Q: The target is the sulfur carrier protein ThiS from Enterobacterales: MKITVNGDEITQAEATTVLRLLEKLALNAPGTALALNASILPRTQWEHHALRDGDELVIFQAIAGG

The starting antibody Fv, with each chain numbered sequentially, is: VH: QVQLVQSGAEVKKPGSSVKVSCKASGGNFSELILSWVRQAPGQGLEWMGWIPPLEDVANYAQKFQGRVIITADESSNTAYMELNSLKSEDTAVYYCAKITIVPKDEDVKVIGIILDIWGQGTMVTVSS VL: DIVLTQTPLSLPVSLGDQASISCRSSQSVVYSNGYTLLHWYLQKPGQSPKLLIYKISNRASGVPDRFSGSGSGTDFTLKISRVEAEDLGVYFCSQRNHNHQFTFGAGTKLELK

Co-folded model of the target and the binder:
Amino acid sequence: MKITVNGDEITQAEATTVLRLLEKLALNAPGTALALNASILPRTQWEHHALRDGDELVIFQAIAGG
Amino acid sequence: QVQLVQSGAEVKKPGSSVKVSCKASGGNFSELILSWVRQAPGQGLEWMGWIPPLEDVANYAQKFQGRVIITADESSNTAYMELNSLKSEDTAVYYCAKITIVPKDEDVKVIGIILDIWGQGTMVTVSS
Amino acid sequence: DIVLTQTPLSLPVSLGDQASISCRSSQSVVYSNGYTLLHWYLQKPGQSPKLLIYKISNRASGVPDRFSGSGSGTDFTLKISRVEAEDLGVYFCSQRNHNHQFTFGAGTKLELK
């Protein structure tokens, strides 16, 4: 499947969840926020939320030292 | 529609702390990213930090790192900003504001990140 | 971080005048597809800031078409074709992308002569 992360398209060969993708990308640090298709997805939903082809993720990364 | 209502004005002495509240209504608090912005009298807007929904870890602008604590309480649908070691230059109106994602469109293929809903502001005056 | 420099800081006008406000960024905020995420807010006296223009040139809901935004690279302009009394206040440019925090210009006060 093809998904967009912060404007960059990536190819994900296997079905996966939001949490697994963020762990693979090392973008799951505490204080990180996520929008999925322009709607905020809280961290409590990341483990069970399946990614679909064409999903758009915007990741609000924690600031270094914060 | 989401509304943000802040706590009332405060007068503080130098060296003390202030904690401003921001209560959200009309939406799902677990889907809100709330940011804090201040404005000294006659001056511009200064971003302070933000907190993701359902998190106890906030993100701070470098200028405020170590002096500001931003928290959220889902049970009361309320976010808080605490500023410590107050100085006279901390005299300002403090706003909470909602971060909103503007989807990409056919012509502009990047998303926008804006502050579209603002609280009414809380005046904090620091004087001896 | 990105610094936004607004000019002028004060813009005295008569009602019906055309007004033009500039915002210059210290770095290009243009993404690889040629777009910049520059936004404009209006703060009327005694009120919170309110979104006016997003993504350079898009008017927010309820914003009259006498407001227009333009620009590219590091240089951006907000224009008001015919100033009305309700347009008086302080105009701020702003940017945020996913790699930078919110920043604001110092503001331009639109006021009557």

A: All structures and binding changes here are computed predictions, not laboratory measurements.

Q: What do heavy E31H and W50V do?

A: Heavy E31 grazes target I40 and P42, while heavy W50, in CDR-H2, rests against target A33 and F60. The design ranks far lower, with no reliable placement on the target. Losing the broad aromatic ring is a plausible cause, though neither swap is isolated.

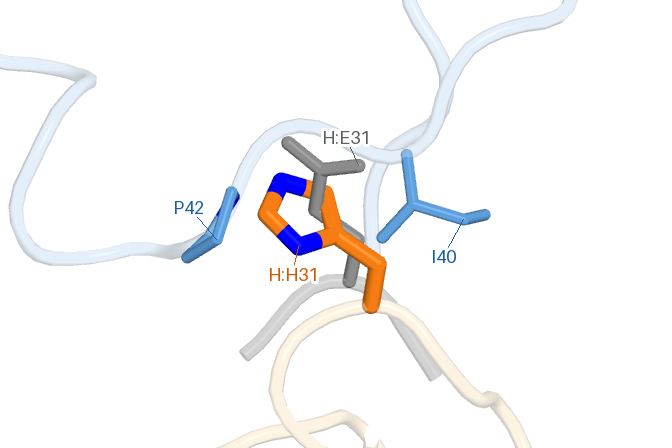
Heavy E31H near target I40 and P42, with the old side chain gray, the new one orange and target residues blue. Here and below, any dashes link polar atoms that lie close in one sampled model; only those that persist from model to model count as bonds in the text.

Q: How about light T36N and H98K?

A: Neither original residue touches the target steadily, and the rank is essentially unchanged. The replacements make no steady contact either, which probably explains it. The start remains the baseline.

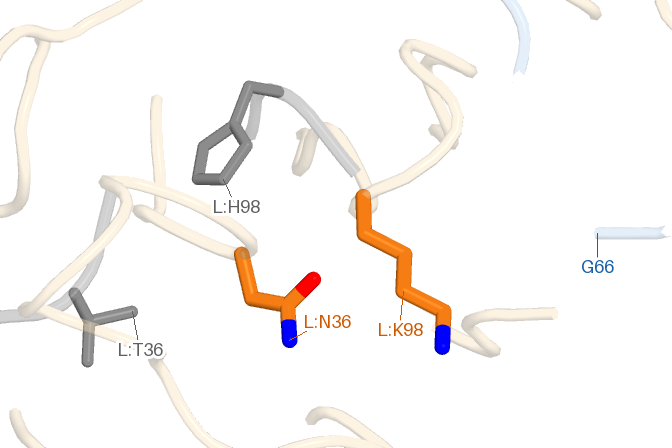
Light H98K and T36N with target G66, the old binder overlaid on the new pose.

Q: And heavy E31A with V57I?

A: Heavy E31 skims target I40 and P42, and heavy V57 sits against target P30 and G31. The predicted effect is negative. Both replacements keep those partners, but heavy L54 loses its packing against target P42, as does heavy E55 against target R43. The larger isoleucine may nudge CDR-H2.

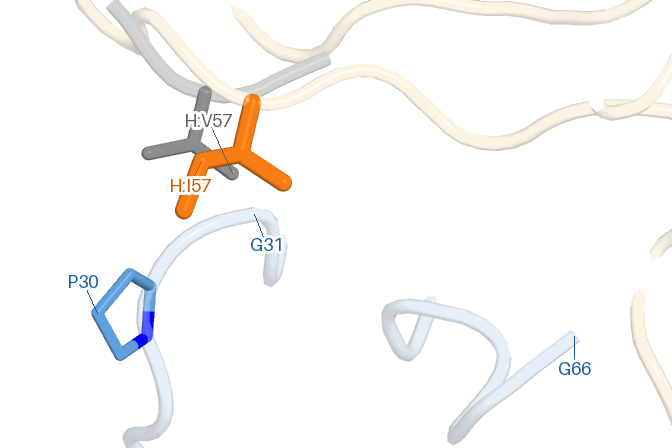
Heavy V57I with target P30, G31 and G66.

Q: What happens with heavy N59Q and I99V?

A: Heavy N59 hydrogen-bonds to the backbone of target G31 and I63, and heavy I99, in CDR-H3, meets target F60. This pair is predicted to weaken binding. The glutamine bonds to target G31 and A62 instead, while the shorter valine no longer reaches target F60. Either could account for the drop.

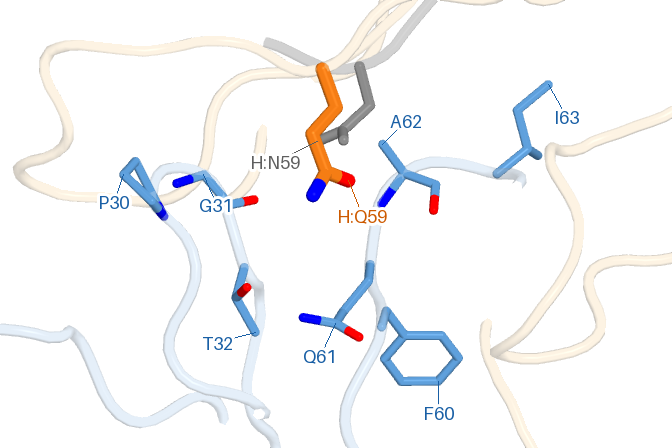
Heavy N59Q with target G31, Q61, A62 and I63.

Q: What about heavy E31Q and I111Y?

A: Heavy E31 brushes target I40 and P42, and heavy I111, in CDR-H3, lies against target E56 and V58. The design ranks higher and becomes the baseline. The glutamine only grazes target I40, while the tyrosine keeps target V58 and reaches N6. Its ring may cover this patch better, but both swaps could contribute.

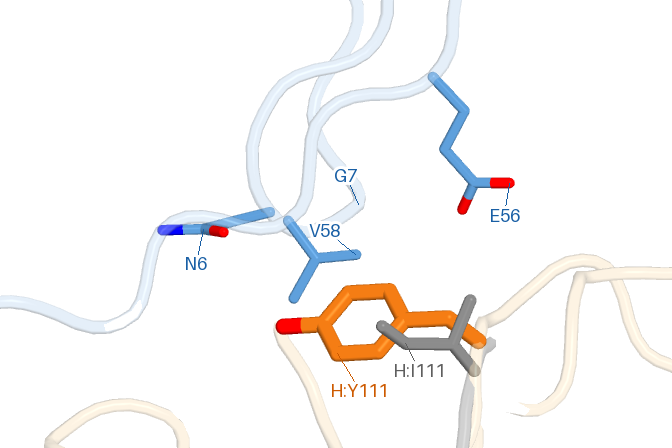
Heavy I111Y with target N6, G7, E56 and V58.

Q: How does heavy I101E with light S32G fare?

A: Heavy I101 nestles among target A35, A38, V58 and F60, whereas light S32 has no steady partner. The predicted effect is strongly negative, and no dependable pose emerges. Burying a charge in that hydrophobic patch is the likeliest problem.

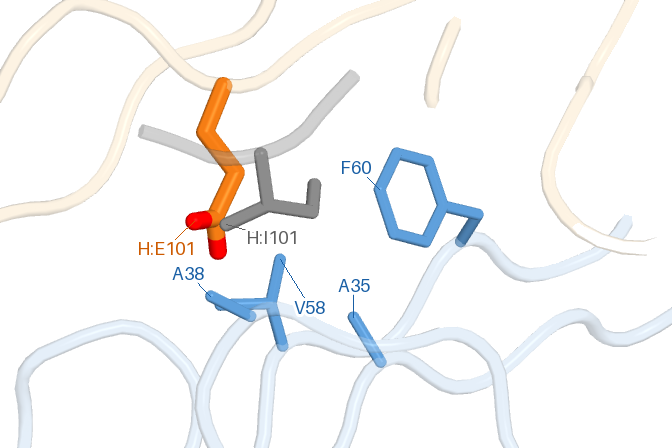
Heavy I101E with target A35, A38, V58 and F60.

Q: And heavy V57E with N59L?

A: Heavy V57 contacts target P30 and G31, and heavy N59 bonds to the target backbone at G31 and I63. The design is far inferior by the score. The glutamate retains only target P30. The leucine touches target G31, Q61 and A62, but its side chain cannot hydrogen-bond. Both the added charge and the lost bonds may hurt.

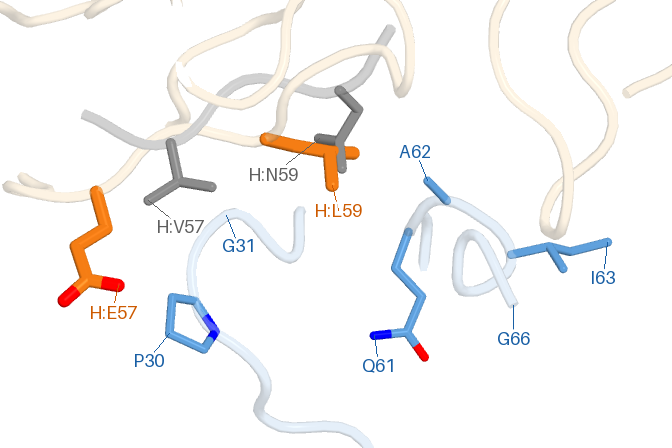
Heavy V57E and N59L with target P30, G31, Q61, A62 and I63.

Q: What comes of heavy E55Y and Y111I?

A: Heavy E55 forms a salt bridge with target R43 and bonds to the backbone of target G31. Heavy Y111 covers target N6 and V58. This design ranks far lower and cannot be placed with confidence. Since the start accommodates heavy I111, suspicion falls mainly on trading the salt bridge for a bulky neutral ring.

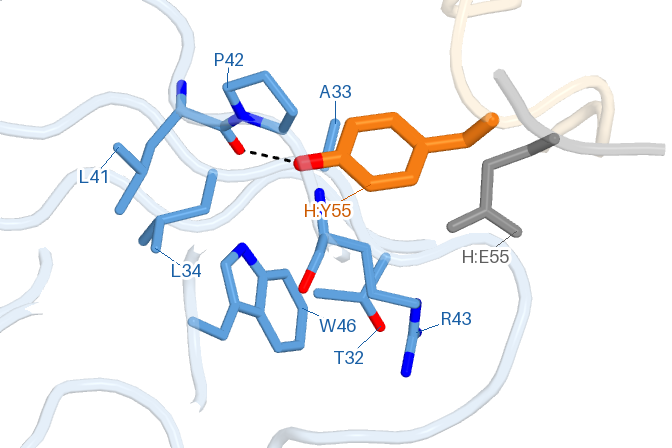
Heavy E55Y with target A33, P42, R43 and their neighbors.

Q: What of heavy A58S and light R96E?

A: Heavy A58 has no steady contact, and light R96 just reaches target F60. The pair is predicted to weaken binding greatly. Neither replacement engages the target, while heavy N59 loses its bond to target G31 and heavy I99 leaves target F60. The charge reversal may disturb neighboring loops, but direct contacts explain little.

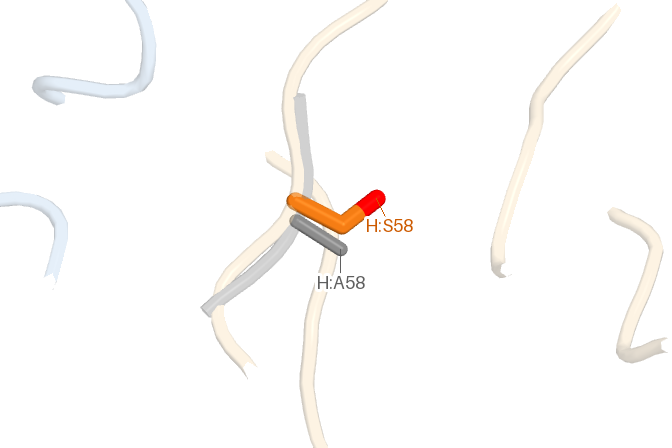
Heavy A58S, with no target residue close enough to draw.

Q: How about heavy P52V and V110T?

A: Heavy P52, in CDR-H2, lies against target G31, T32 and A33, while heavy V110 lacks a steady partner. The design ranks far higher and is the new baseline.

The pose shifts, with heavy V52 meeting target A33, I40 and F60, and heavy T110 skimming target G7. Heavy Q31 settles against target S39 and I40, and heavy W50 trades target A33 for Q61. A branched hydrophobic side chain, free of proline's backbone constraint, may fit this nonpolar surface better, although the threonine's share is unknown.

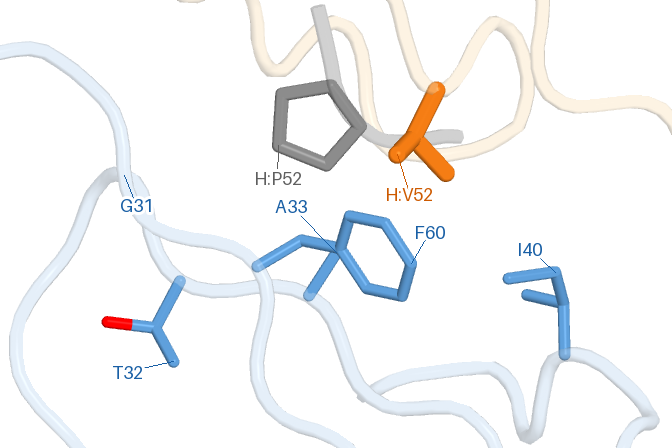
Heavy P52V with target G31, T32, A33, I40 and F60.

Q: What do heavy W50Y and light N99G do?

A: Heavy W50 now spans target F60 and Q61. Light N99, in CDR-L3, touches target Q61 and bonds to its backbone. The predicted effect is negative. The tyrosine keeps only target F60 and the glycine makes no steady contact, so a looser hold on target Q61 is a likely reason.

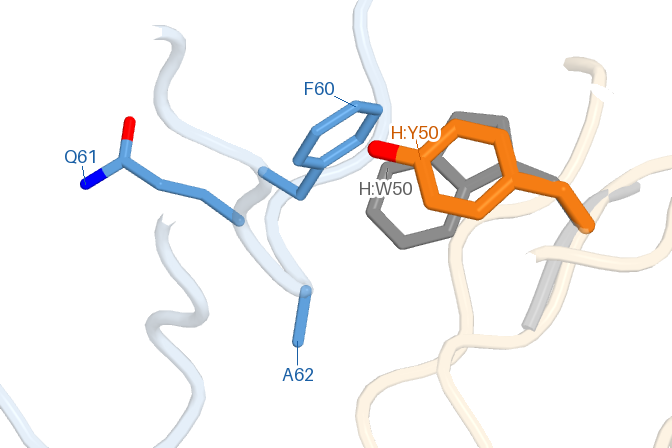
Heavy W50Y with target F60, Q61 and A62.

Q: And heavy N59S with light Y31R?

A: Heavy N59 bonds to the backbone of target Q61, and light Y31 grazes target N6. The rank is about level, so the baseline stays. The serine brushes target Q61 and A62, and the arginine finds no steady partner. A new bond from light H98 to the backbone of target G65 may compensate.

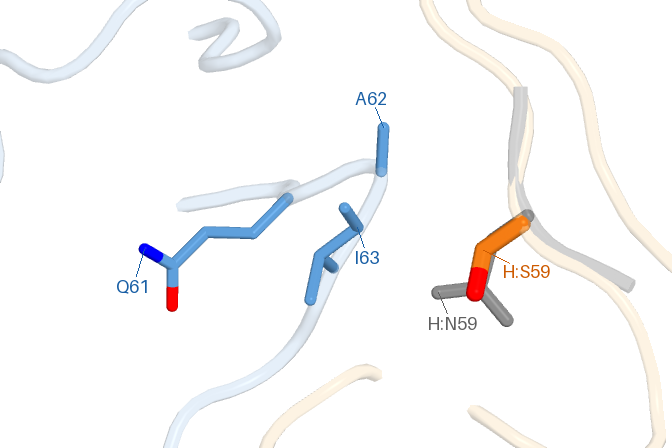
Heavy N59S with target Q61, A62 and I63.

Q: What about heavy Q31K and light Y31Q?

A: Heavy Q31 rests on target S39 and I40, bonding to the latter's backbone, while light Y31 skims target N6. The predicted effect is neutral, and neither swap is kept. The lysine touches the same partners only lightly, and light Q31 has none, suggesting that these contacts are dispensable.

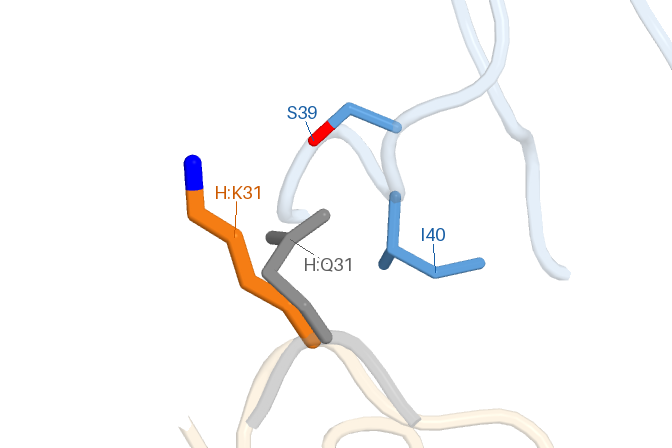
Heavy Q31K with target S39 and I40.

Q: How do heavy W50V and V57N fare?

A: Heavy W50 covers target F60 and Q61, and heavy V57 contacts target G31, A33, Q61 and A62. By the score, this design is far inferior. Heavy V50 loses steady contact, while the asparagine bonds to the backbone of target G31 and F60. Those bonds apparently cannot replace the lost packing, and light S32 and N99 also lose their bonds to the target.

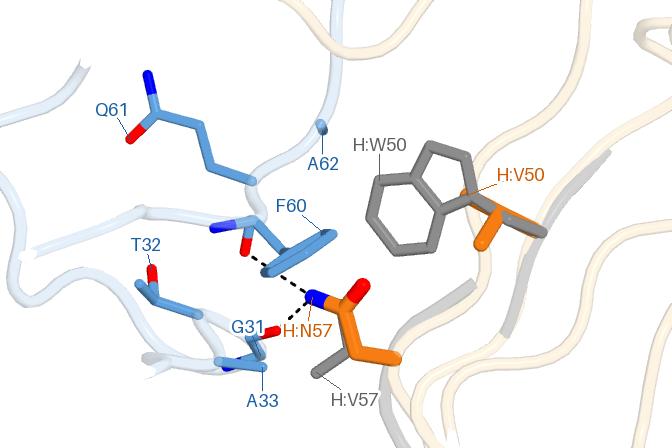
Heavy W50V and V57N with target G31, A33, F60, Q61 and A62.

Q: What happens with heavy Y111F and light S32N?

A: Heavy Y111 lies across target N6, G7 and V58, and light S32 bonds to the backbone of target G7. The design ranks about the same, leaving the baseline in place. The phenylalanine keeps the tyrosine's partners and adds target E56, while the asparagine touches target D8. The tyrosine's hydroxyl seems unnecessary.

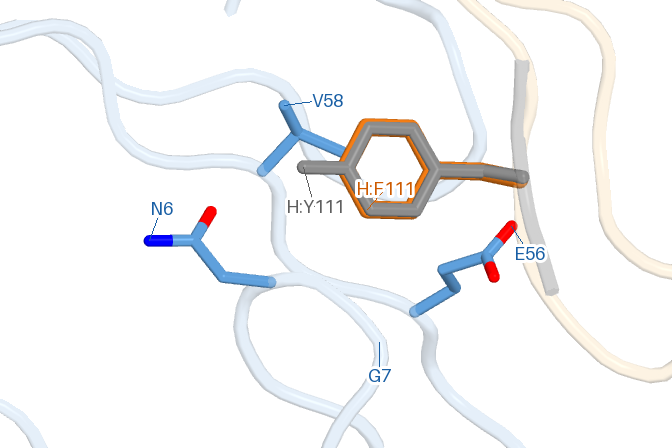
Heavy Y111F with target N6, G7, E56 and V58.

Q: And heavy N59Y with light Y31M?

A: Heavy N59 holds the backbone of target Q61, and light Y31 brushes target N6. Predicted binding is much the same, so neither swap carries forward. The new tyrosine rests on target A64, and the methionine grazes target N6 and G7. Both positions appear tolerant in this pose.

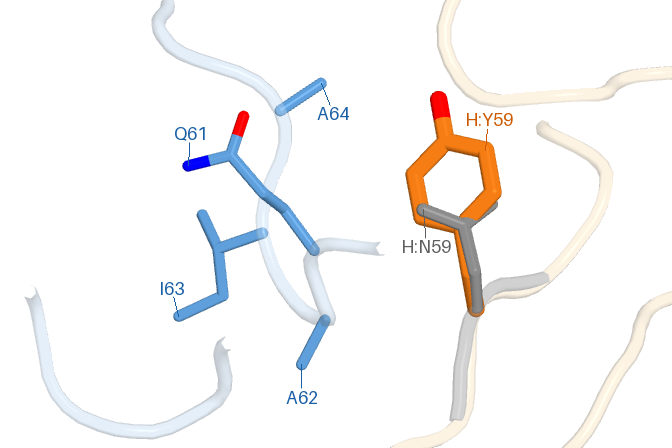
Heavy N59Y with target Q61, A62, I63 and A64.

Q: Which design is best overall?

A: The one carrying heavy E31Q, P52V, V110T and I111Y, which has a confidently predicted interface and ranks far higher than the start: VH: QVQLVQSGAEVKKPGSSVKVSCKASGGNFSQLILSWVRQAPGQGLEWMGWIVPLEDVANYAQKFQGRVIITADESSNTAYMELNSLKSEDTAVYYCAKITIVPKDEDVKTYGIILDIWGQGTMVTVSS VL: DIVLTQTPLSLPVSLGDQASISCRSSQSVVYSNGYTLLHWYLQKPGQSPKLLIYKISNRASGVPDRFSGSGSGTDFTLKISRVEAEDLGVYFCSQRNHNHQFTFGAGTKLELK

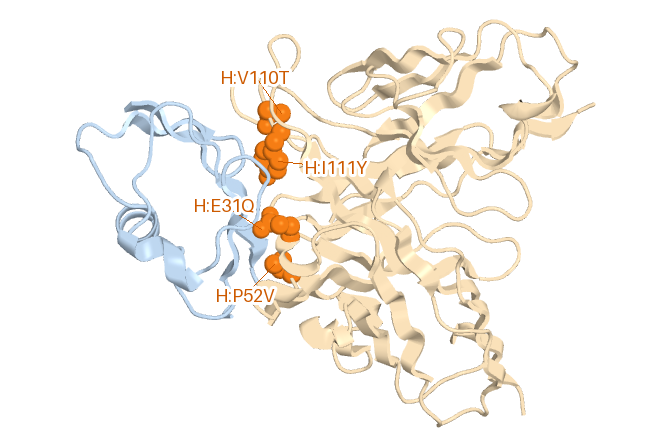
The final complex, with the target pale blue, the binder pale orange and side chains that differ from the start as orange spheres.

Q: What does this target want from a binder?

A: The predictions favor hydrophobic cover over target A33, I40, V58 and F60. Heavy I33, V52, V57 and I101 supply branched nonpolar side chains, and heavy W50 adds a large ring. They also favor an aromatic residue at heavy 111, across target N6, G7 and V58. Around that core, heavy E55 and light S32, N99 and H100 offer polar groups to the target's backbone. Heavy 31, heavy 59 and light 31 accept varied side chains in the final pose.

Because the swaps come in pairs, individual roles remain inferences. Still, the predictions argue against shrinking heavy W50, putting a bulky ring at heavy 55, or introducing negative charge at heavy 57, heavy 101 or light 96.